# Side-chain changes in a minibinder against UPF0311 protein X566_07225

The target is UPF0311 protein X566_07225 from a species of Afipia.

Target sequence: MQPSALAAEYAFTFEVEIGEAIDAGDVGYGRRRLVAITGGTLQGPGISGTILPGGADSMLIRRDGMVEIDVRSAVRMDDGSNVYVENRGIRVGPNDEAERIRRGETVGPGEIYFRMVLRFETASETYRWLTRAIFIGQVRRRAGGLTIAVYRVP

Starting binder sequence: HFDEEEYERDRDRLRALLEEALRRFPERLGDASRVIRRFLDNGKFSDFYNLFETIQDVRAENELTPEQDAFFFRILPLVVKLEDQEEAR

Folding the sequences together gives this model.
Amino acid sequence: MQPSALAAEYAFTFEVEIGEAIDAGDVGYGRRRLVAITGGTLQGPGISGTILPGGADSMLIRRDGMVEIDVRSAVRMDDGSNVYVENRGIRVGPNDEAERIRRGETVGPGEIYFRMVLRFETASETYRWLTRAIFIGQVRRRAGGLTIAVYRVP
Amino acid sequence: HFDEEEYERDRDRLRALLEEALRRFPERLGDASRVIRRFLDNGKFSDFYNLFETIQDVRAENELTPEQDAFFFRILPLVVKLEDQEEAR
């Protein structure tokens, strides 16, 4: 007997604006980049806010092509309260794309797995429910930013 | 060993392909056009990674003909080569 599928409920969407990457280069186990978060929005049923500047993704591009995401940021909600955001995740493309290309192989458009876990902190009574659950994000890249569809794990 | 003349030739070839993409396939690029134009304006080493991923997104998110897909693929080996050359500098 298999366990039931874990359901997740749509909560809201982030539209994240990102700035110039600061590239620290190859640090032995990958490339370290710091990518500024410059703004954006949070929008969903009965909830809205503005992504504040000052956050960043402490990104690690591993040698095998996987990217590790580690973001700290903040959102000002439409009632003026602030919510602290932590995003941890991975982006996984087709295995060894660059190595295959170096070998002269053709690679197709790959299956991209881009997911994160989100946690929130706030003193707001209105938004305290964000602090009492684990959230997952489905991420899509776009020019100048990211779209993150956020789901609550019940 | 870094070969400056080869690097500059590869950079020129990449710029030509990107300019061709902007001219021939603007509707396929969508938001990717901004990444490409930024790279053409100030192509720094960190931009090679973003360019690679952007081209793969274009190939994955559009209904490209085999000819169009092959064109966009031609960009990728050059991006990889240039990134490797920069690391060797």

Nothing here is measured in a lab: the structures are predicted, and each outcome is computed from them.

## Asn50 to Phe, Asp84 to Gln

Problem: The starting binder is our baseline. What happens if its Asn50 changes to Phe and its Asp84 to Gln?

Solution: The predicted effect is negative, so the baseline stays. Helix 3 gains an aromatic ring and helix 4 loses a negative charge. Neither design can be placed reliably on the target, so contacts cannot explain the result.

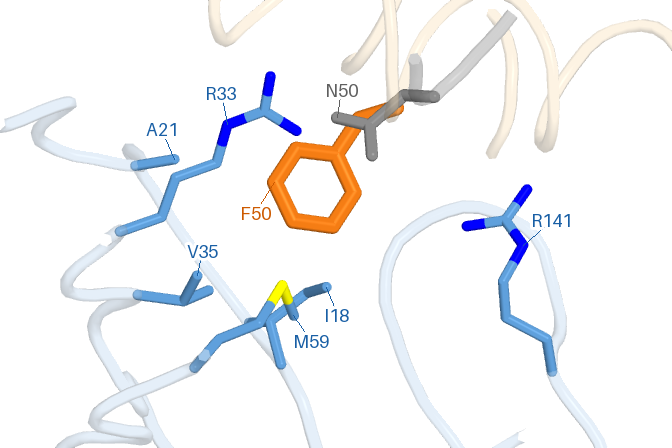
Asn50 to Phe, with the old side chain gray, the new one orange, and target residues including Arg33, Met59 and Arg141 blue. Dashes in these pictures mark polar contacts in a single prediction; the discussion ignores those that don't recur across predictions.

## Glu53 to Leu, Gln56 to His

Problem: How does the binder fare with Glu53 to Leu and Gln56 to His, both in helix 3?

Solution: The modelled interaction gets weaker, and both changes are dropped. An acid becomes hydrophobic and, about one turn along, an amide becomes an imidazole ring. Their target partners are uncertain.

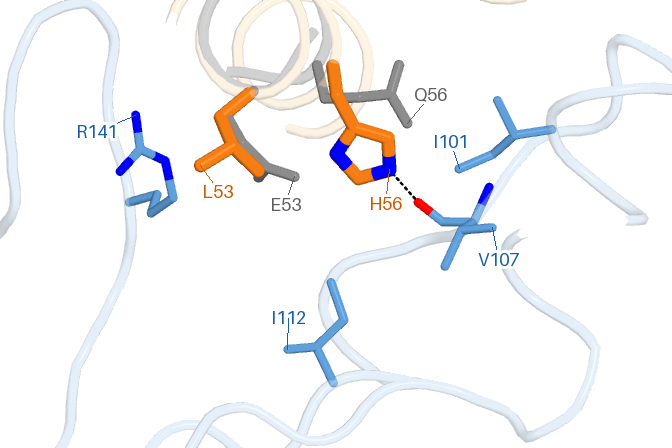
Glu53 to Leu and Gln56 to His, overlaid, with target Ile101, Val107, Ile112 and Arg141.

## Phe45 to Trp, Asp84 to Tyr

Problem: What follows from Phe45 to Trp in a binder loop and Asp84 to Tyr in helix 4?

Solution: This variant is expected to be a weaker binder and is set aside. Large rings can bury more surface, but no dependable binding position emerges to show whether these do.

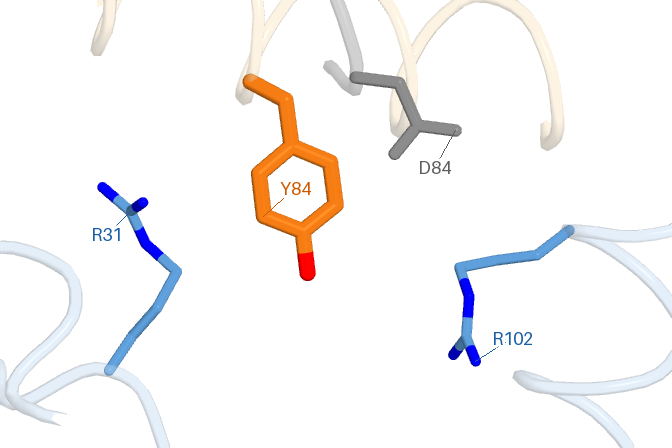
Asp84 to Tyr, with target Arg31 and Arg102.

## Asp31 to Ala, Pro77 to Gly

Problem: What about Asp31 to Ala in binder helix 2, with Pro77 to Gly in helix 4?

Solution: The pair is predicted to impair binding, and the baseline holds. Alanine removes a charge, while glycine makes a constrained backbone flexible. With the docking unresolved, the cause remains open.

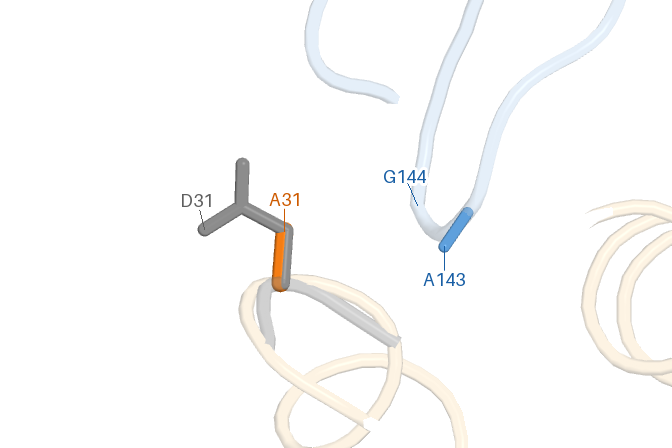
Asp31 to Ala, overlaid, with target Ala143 and Gly144.

## Arg59 to Tyr, Glu87 to Tyr

Problem: Which way do Arg59 to Tyr in helix 3 and Glu87 to Tyr in helix 4 move the binder?

Solution: Its modelled interaction gets weaker, so neither is kept. Two side chains able to form salt bridges become neutral rings, though there are no trustworthy contacts to compare.

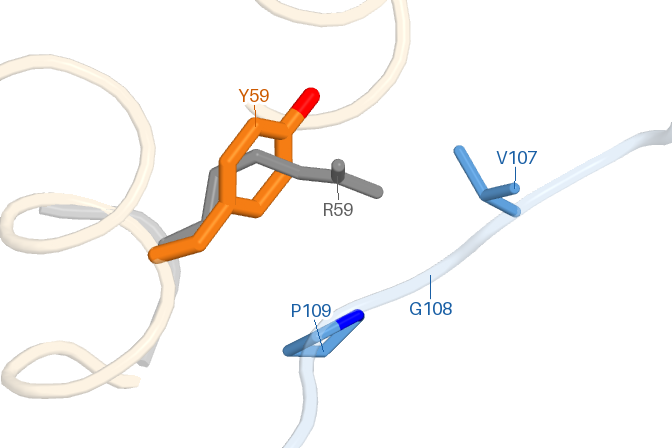
Arg59 to Tyr, with target Val107, Gly108 and Pro109.

## Glu53 to Met, Arg59 to Gly

Problem: Suppose binder helix 3 takes Glu53 to Met and Arg59 to Gly. What then?

Solution: The predicted effect is negative, and we keep the baseline. Two charges disappear, and glycine tends to loosen helices, but the binder's placement is too doubtful to settle the reason.

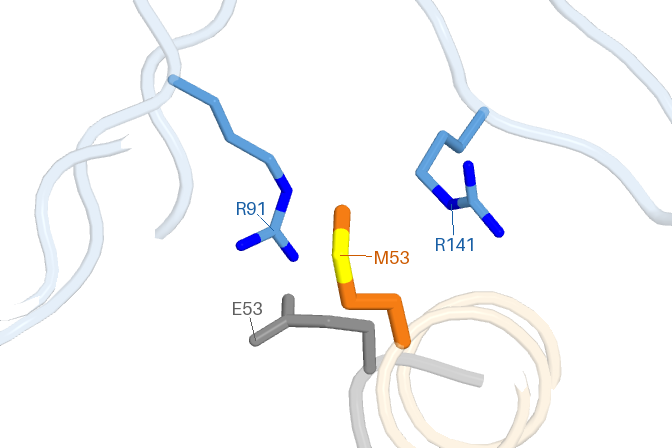
Glu53 to Met, with target Arg91 and Arg141.

## Arg34 to Leu, Asn50 to Arg

Problem: How does the binder respond to Arg34 to Leu and Asn50 to Arg?

Solution: It is expected to be a weaker binder, and the changes are discarded. In effect, a positive charge moves from helix 2 to helix 3. What it meets on the target is unclear.

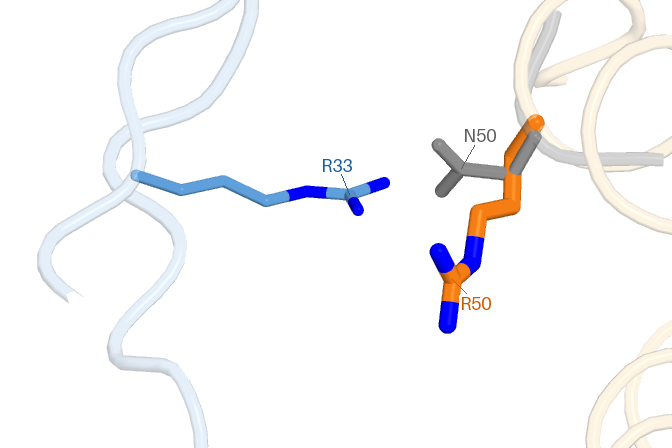
Asn50 to Arg, overlaid, with target Arg33.

## Phe45 to Trp, Asp57 to Gln

Problem: What if Phe45 to Trp in the binder's loop accompanies Asp57 to Gln in helix 3?

Solution: Together they are predicted to impair binding and are left behind. Both Trp45 variants also remove an aspartate, and neither docks convincingly, so the larger ring cannot be blamed alone.

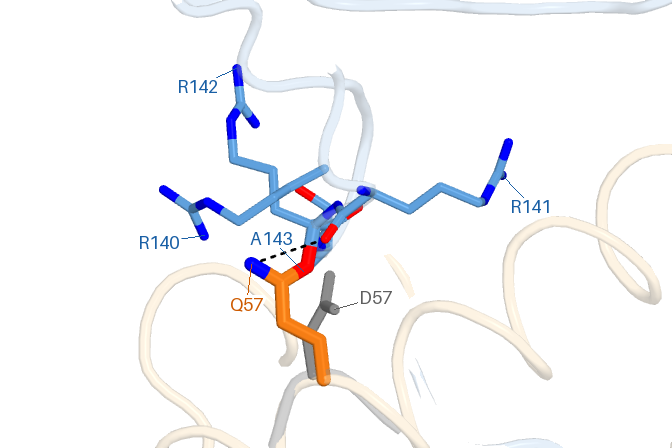
Asp57 to Gln, overlaid, with target Arg140, Arg141, Arg142 and Ala143.

## Glu53 to Asn, Asp84 to Ala

Problem: What do you expect from Glu53 to Asn and Asp84 to Ala, in binder helices 3 and 4?

Solution: The modelled interaction gets weaker, leaving the baseline in place. Losing two negative charges may matter, although no firm contacts support that inference.

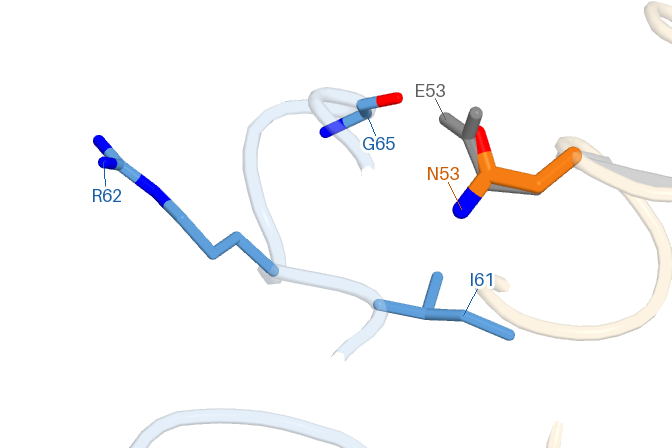
Glu53 to Asn, overlaid, with target Ile61, Arg62 and Gly65.

## Glu53 to Asp, Val80 to Ile, Asp84 to Ser

Problem: How do Glu53 to Asp, Val80 to Ile and Asp84 to Ser affect the binder?

Solution: Their predicted effect is negative, and none is retained. Helix 3 keeps its charge on a shorter side chain, while helix 4 gains hydrophobic bulk and loses an acid. The interface remains too uncertain to interpret.

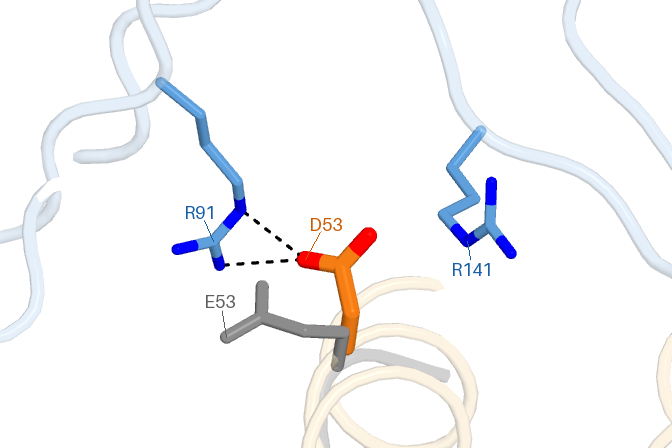
Glu53 to Asp, with target Arg91 and Arg141.

## Arg59 to Met, Val80 to Glu

Problem: What comes of Arg59 to Met and Val80 to Glu in the binder?

Solution: A weaker binder is expected, so the baseline stands. Helix 3 loses a positive charge, and helix 4 trades a hydrophobic group for an acid. Contacts are unresolved, but simply making the binder more negative appears insufficient.

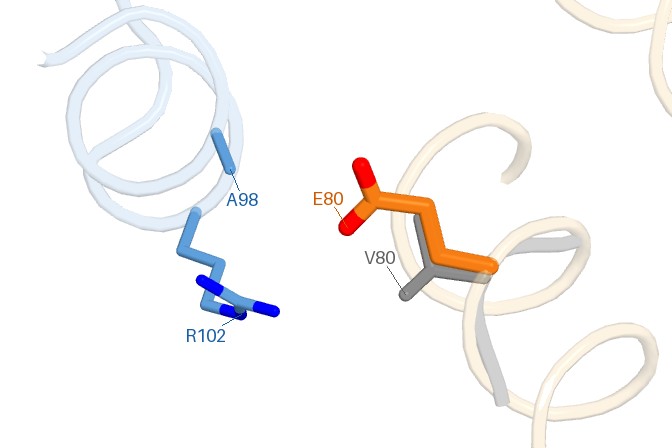
Val80 to Glu, overlaid, with target Ala98 and Arg102.

## Phe45 to Ile, Arg59 to Met

Problem: Where does the binder stand after Phe45 to Ile and Arg59 to Met?

Solution: These changes are predicted to impair binding and are dropped. The loop loses a ring and helix 3 a charge, with no reliable geometry to explain the outcome.

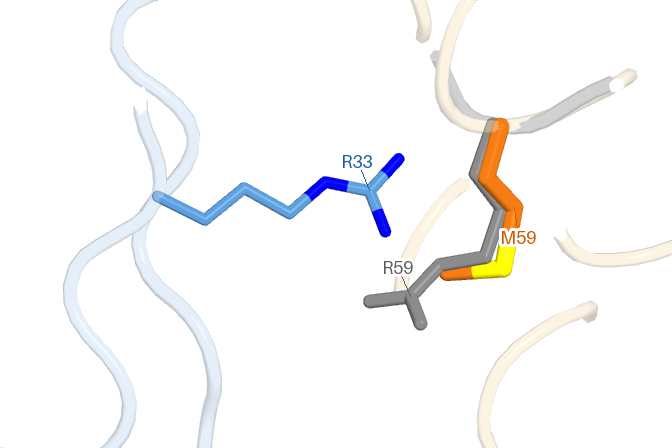
Arg59 to Met, overlaid, with target Arg33.

## Tyr49 to Phe, Leu76 to Lys

Problem: What is the effect of Tyr49 to Phe in binder helix 3 and Leu76 to Lys in helix 4?

Solution: The predicted effect is negative, and the starting design remains the baseline. One change removes a hydroxyl, and the other charges a hydrophobic position. Neither can be tied to a specific contact.

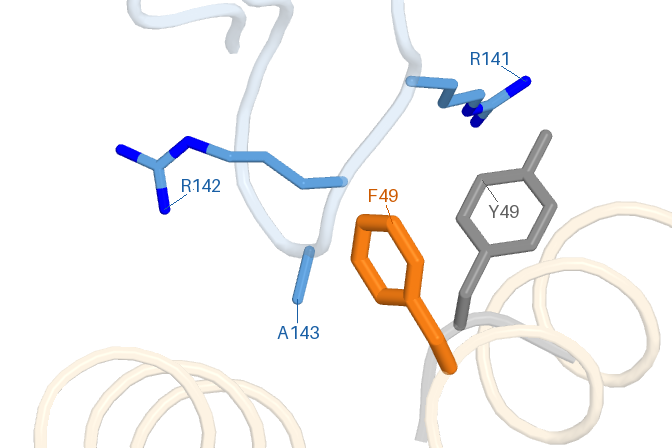
Tyr49 to Phe, overlaid, with target Arg141, Arg142 and Ala143.

## Glu83 to Asp, Glu87 to Gln

Problem: What happens with Glu83 to Asp and Glu87 to Gln, a turn apart in binder helix 4?

Solution: The modelled interaction gets stronger, and this variant becomes the baseline. The binder now takes a well-defined position, where Asp83 forms a salt bridge with target Arg31 and Gln87 rests against the same arginine.

The shorter acid may hold its charge at a suitable distance, while the neutral amide may avoid repelling it. Since the changes come together and the earlier contacts are unknown, neither earns the credit alone.

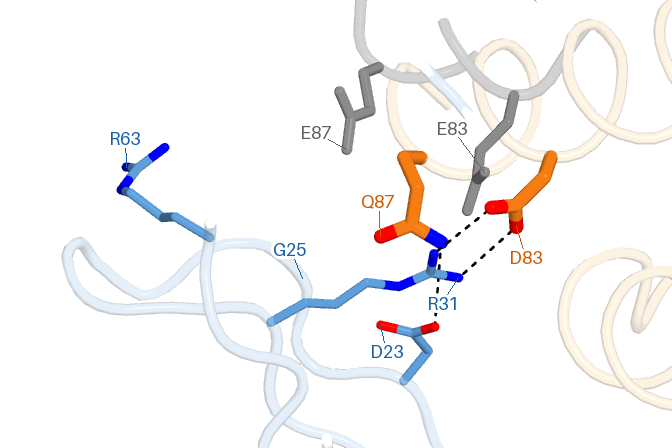
Glu83 to Asp and Glu87 to Gln, with target Asp23, Gly25, Arg31 and Arg63.

## Asp47 to Leu, Val80 to Gln

Problem: How does this baseline respond to Asp47 to Leu in a loop and Val80 to Gln in helix 4?

Solution: The variant is expected to be a much weaker binder and is discarded. In the baseline, Asp47 makes a salt bridge with target Arg33, and Val80 sits against Ala98 and Arg102 on a target helix. After the changes, the binder no longer has a clear placement.

Leucine cannot pair with a charge, and glutamine brings a polar amide to a site that valine fills with hydrocarbon. Either or both could account for the loss.

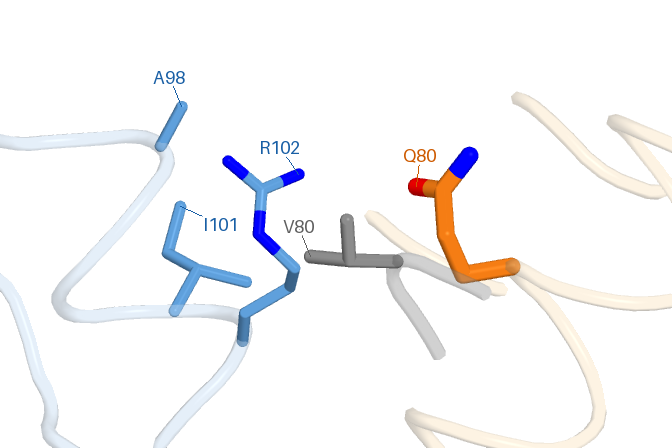
Val80 to Gln, with target Ala98, Ile101 and Arg102.

## His1 to Gly, Asn50 to Asp

Problem: What about His1 to Gly at the binder's N-terminus, with Asn50 to Asp in helix 3?

Solution: The pair is predicted to improve binding, and both changes join the baseline. Position 1 has no lasting contact with the target in either form. At position 50, a hydrogen bond to target Arg141 becomes a salt bridge.

Aspartate adds a complementary charge with almost no change in shape, making it the likelier cause, though it is not tested alone. That reading fits the earlier Phe50 and Arg50 variants, neither of which offers an acid here.

Elsewhere, binder Asp31 gains contact with target Arg142 and Ala143, including a hydrogen bond to the latter's backbone. Binder Tyr49, Phe52 and Gln56 lose their packing against target Arg31, Ala98 and Glu97, respectively.

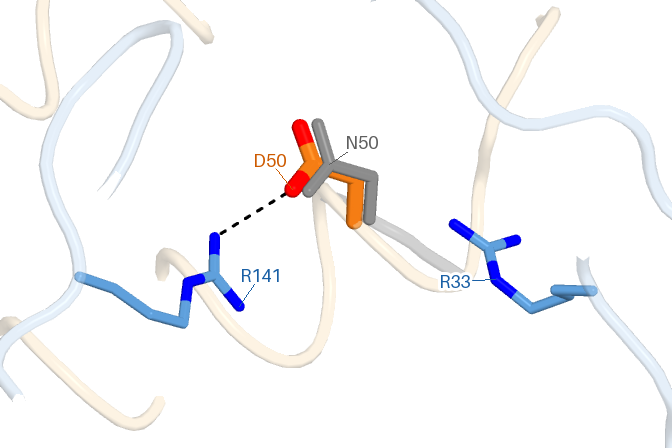
Asn50 to Asp, with target Arg33 and Arg141.

## Glu4 to Arg, Phe73 to Tyr

Problem: What follows from Glu4 to Arg in binder helix 1 and Phe73 to Tyr in helix 4?

Solution: The modelled interaction gets weaker, so the baseline is unchanged. Position 4 makes no consistent target contact before or after. Phe73 lies against target Ile101, Thr106 and Val107. Tyr73 adds hydrogen bonds to the backbone of target Glu105 and Val107 and keeps the loop packing, but loses Ile101.

The new bonds may not repay that lost hydrophobic contact. Alternatively, Arg4 may act indirectly, through the binder's fold or its overall charge.

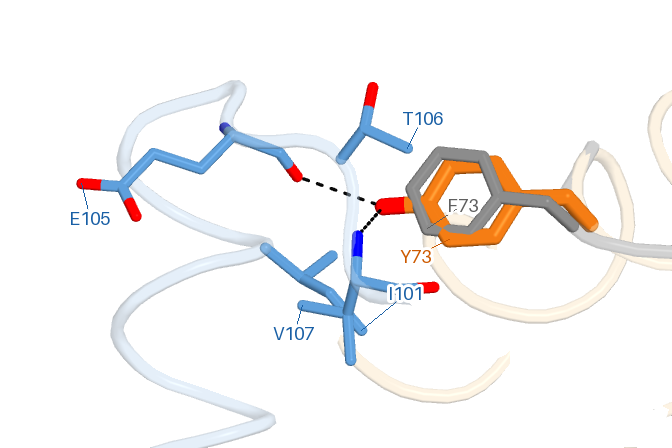
Phe73 to Tyr, with target Ile101, Glu105, Thr106 and Val107.

## Arg34 to Glu, Phe73 to Tyr, Pro77 to Val

Problem: What do you expect from Arg34 to Glu in binder helix 2, with Phe73 to Tyr and Pro77 to Val in helix 4?

Solution: The predicted effect is strongly positive, and all three changes are kept. Tyr73 again hydrogen-bonds to the backbone of target Glu105 and Val107, but now retains phenylalanine's contact with Ile101 as well as Thr106 and Val107. Val77, like the proline it replaces, touches target Ile101. Position 34 stays against target Ala143.

Valine restores a backbone hydrogen-bond donor and may help helix 4 settle against the target. Unlike the glycine tried earlier, it also preserves a hydrophobic side chain. Glu34 may suit this arginine-rich site better than a positive residue does, although it forms no salt bridge with the target. These are inferences, as no variant isolates any of the three.

Binder Arg38 also gains contact with target Ala143, Tyr49 regains target Arg31, and the Glu53 backbone hydrogen-bonds to target Arg91. Binder Asp31 lets go of target Ala143, and Tyr49 of target Met59.

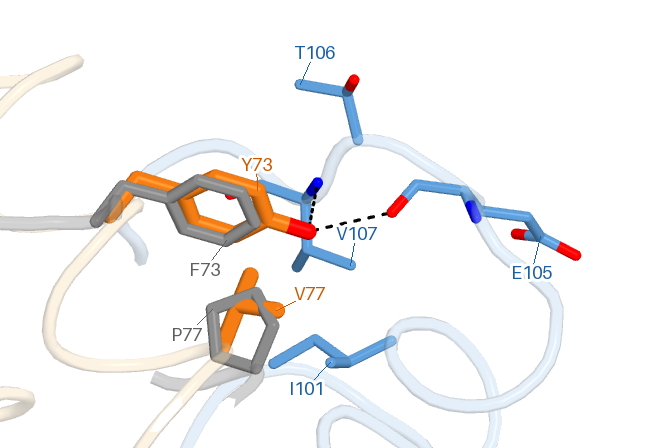
Phe73 to Tyr and Pro77 to Val, with target Ile101, Glu105, Thr106 and Val107.

## What this target wants from a binder

The last variant is the best overall, with a confidently modelled interface, and is expected to be a much stronger binder than the start. It carries His1 to Gly, Arg34 to Glu, Asn50 to Asp, Phe73 to Tyr, Pro77 to Val, Glu83 to Asp and Glu87 to Gln.

Final binder sequence: GFDEEEYERDRDRLRALLEEALRRFPERLGDASEVIRRFLDNGKFSDFYDLFETIQDVRAENELTPEQDAFFYRILVLVVKLDDQEQAR

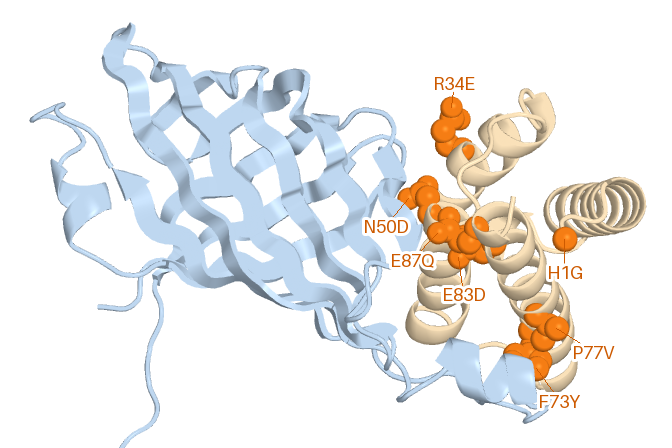
The final complex, with the target pale blue, the binder pale orange, and side chains that differ from the start as orange spheres.

The predictions favor acids placed opposite the target's arginines. Binder Asp47 pairs with target Arg33, Asp50 with Arg141, Asp83 with Arg31 and Asp84 with Arg102. Binder Glu53 and Asp57 each bridge to target Arg91 and Arg141. The charges are reversed at binder Arg59, which pairs with target Glu97, a residue that also takes a hydrogen bond from binder Gln56.

Around target Ile101, the predictions favor hydrophobic side chains, supplied by binder Leu76, Val77 and Val80. Tyrosine suits binder position 73 in the company of Glu34 and Val77, where it reaches both Ile101 and the target's loop backbone. Another ring, binder Tyr49, lies against target Arg31, Arg33 and Ile61.

The predictions generally disfavor variants that remove the paired acids, replace Arg59, or put polar or charged residues at binder positions 76 and 80. Because every variant combines changes, these are patterns across designs, and the share of any single residue remains uncertain.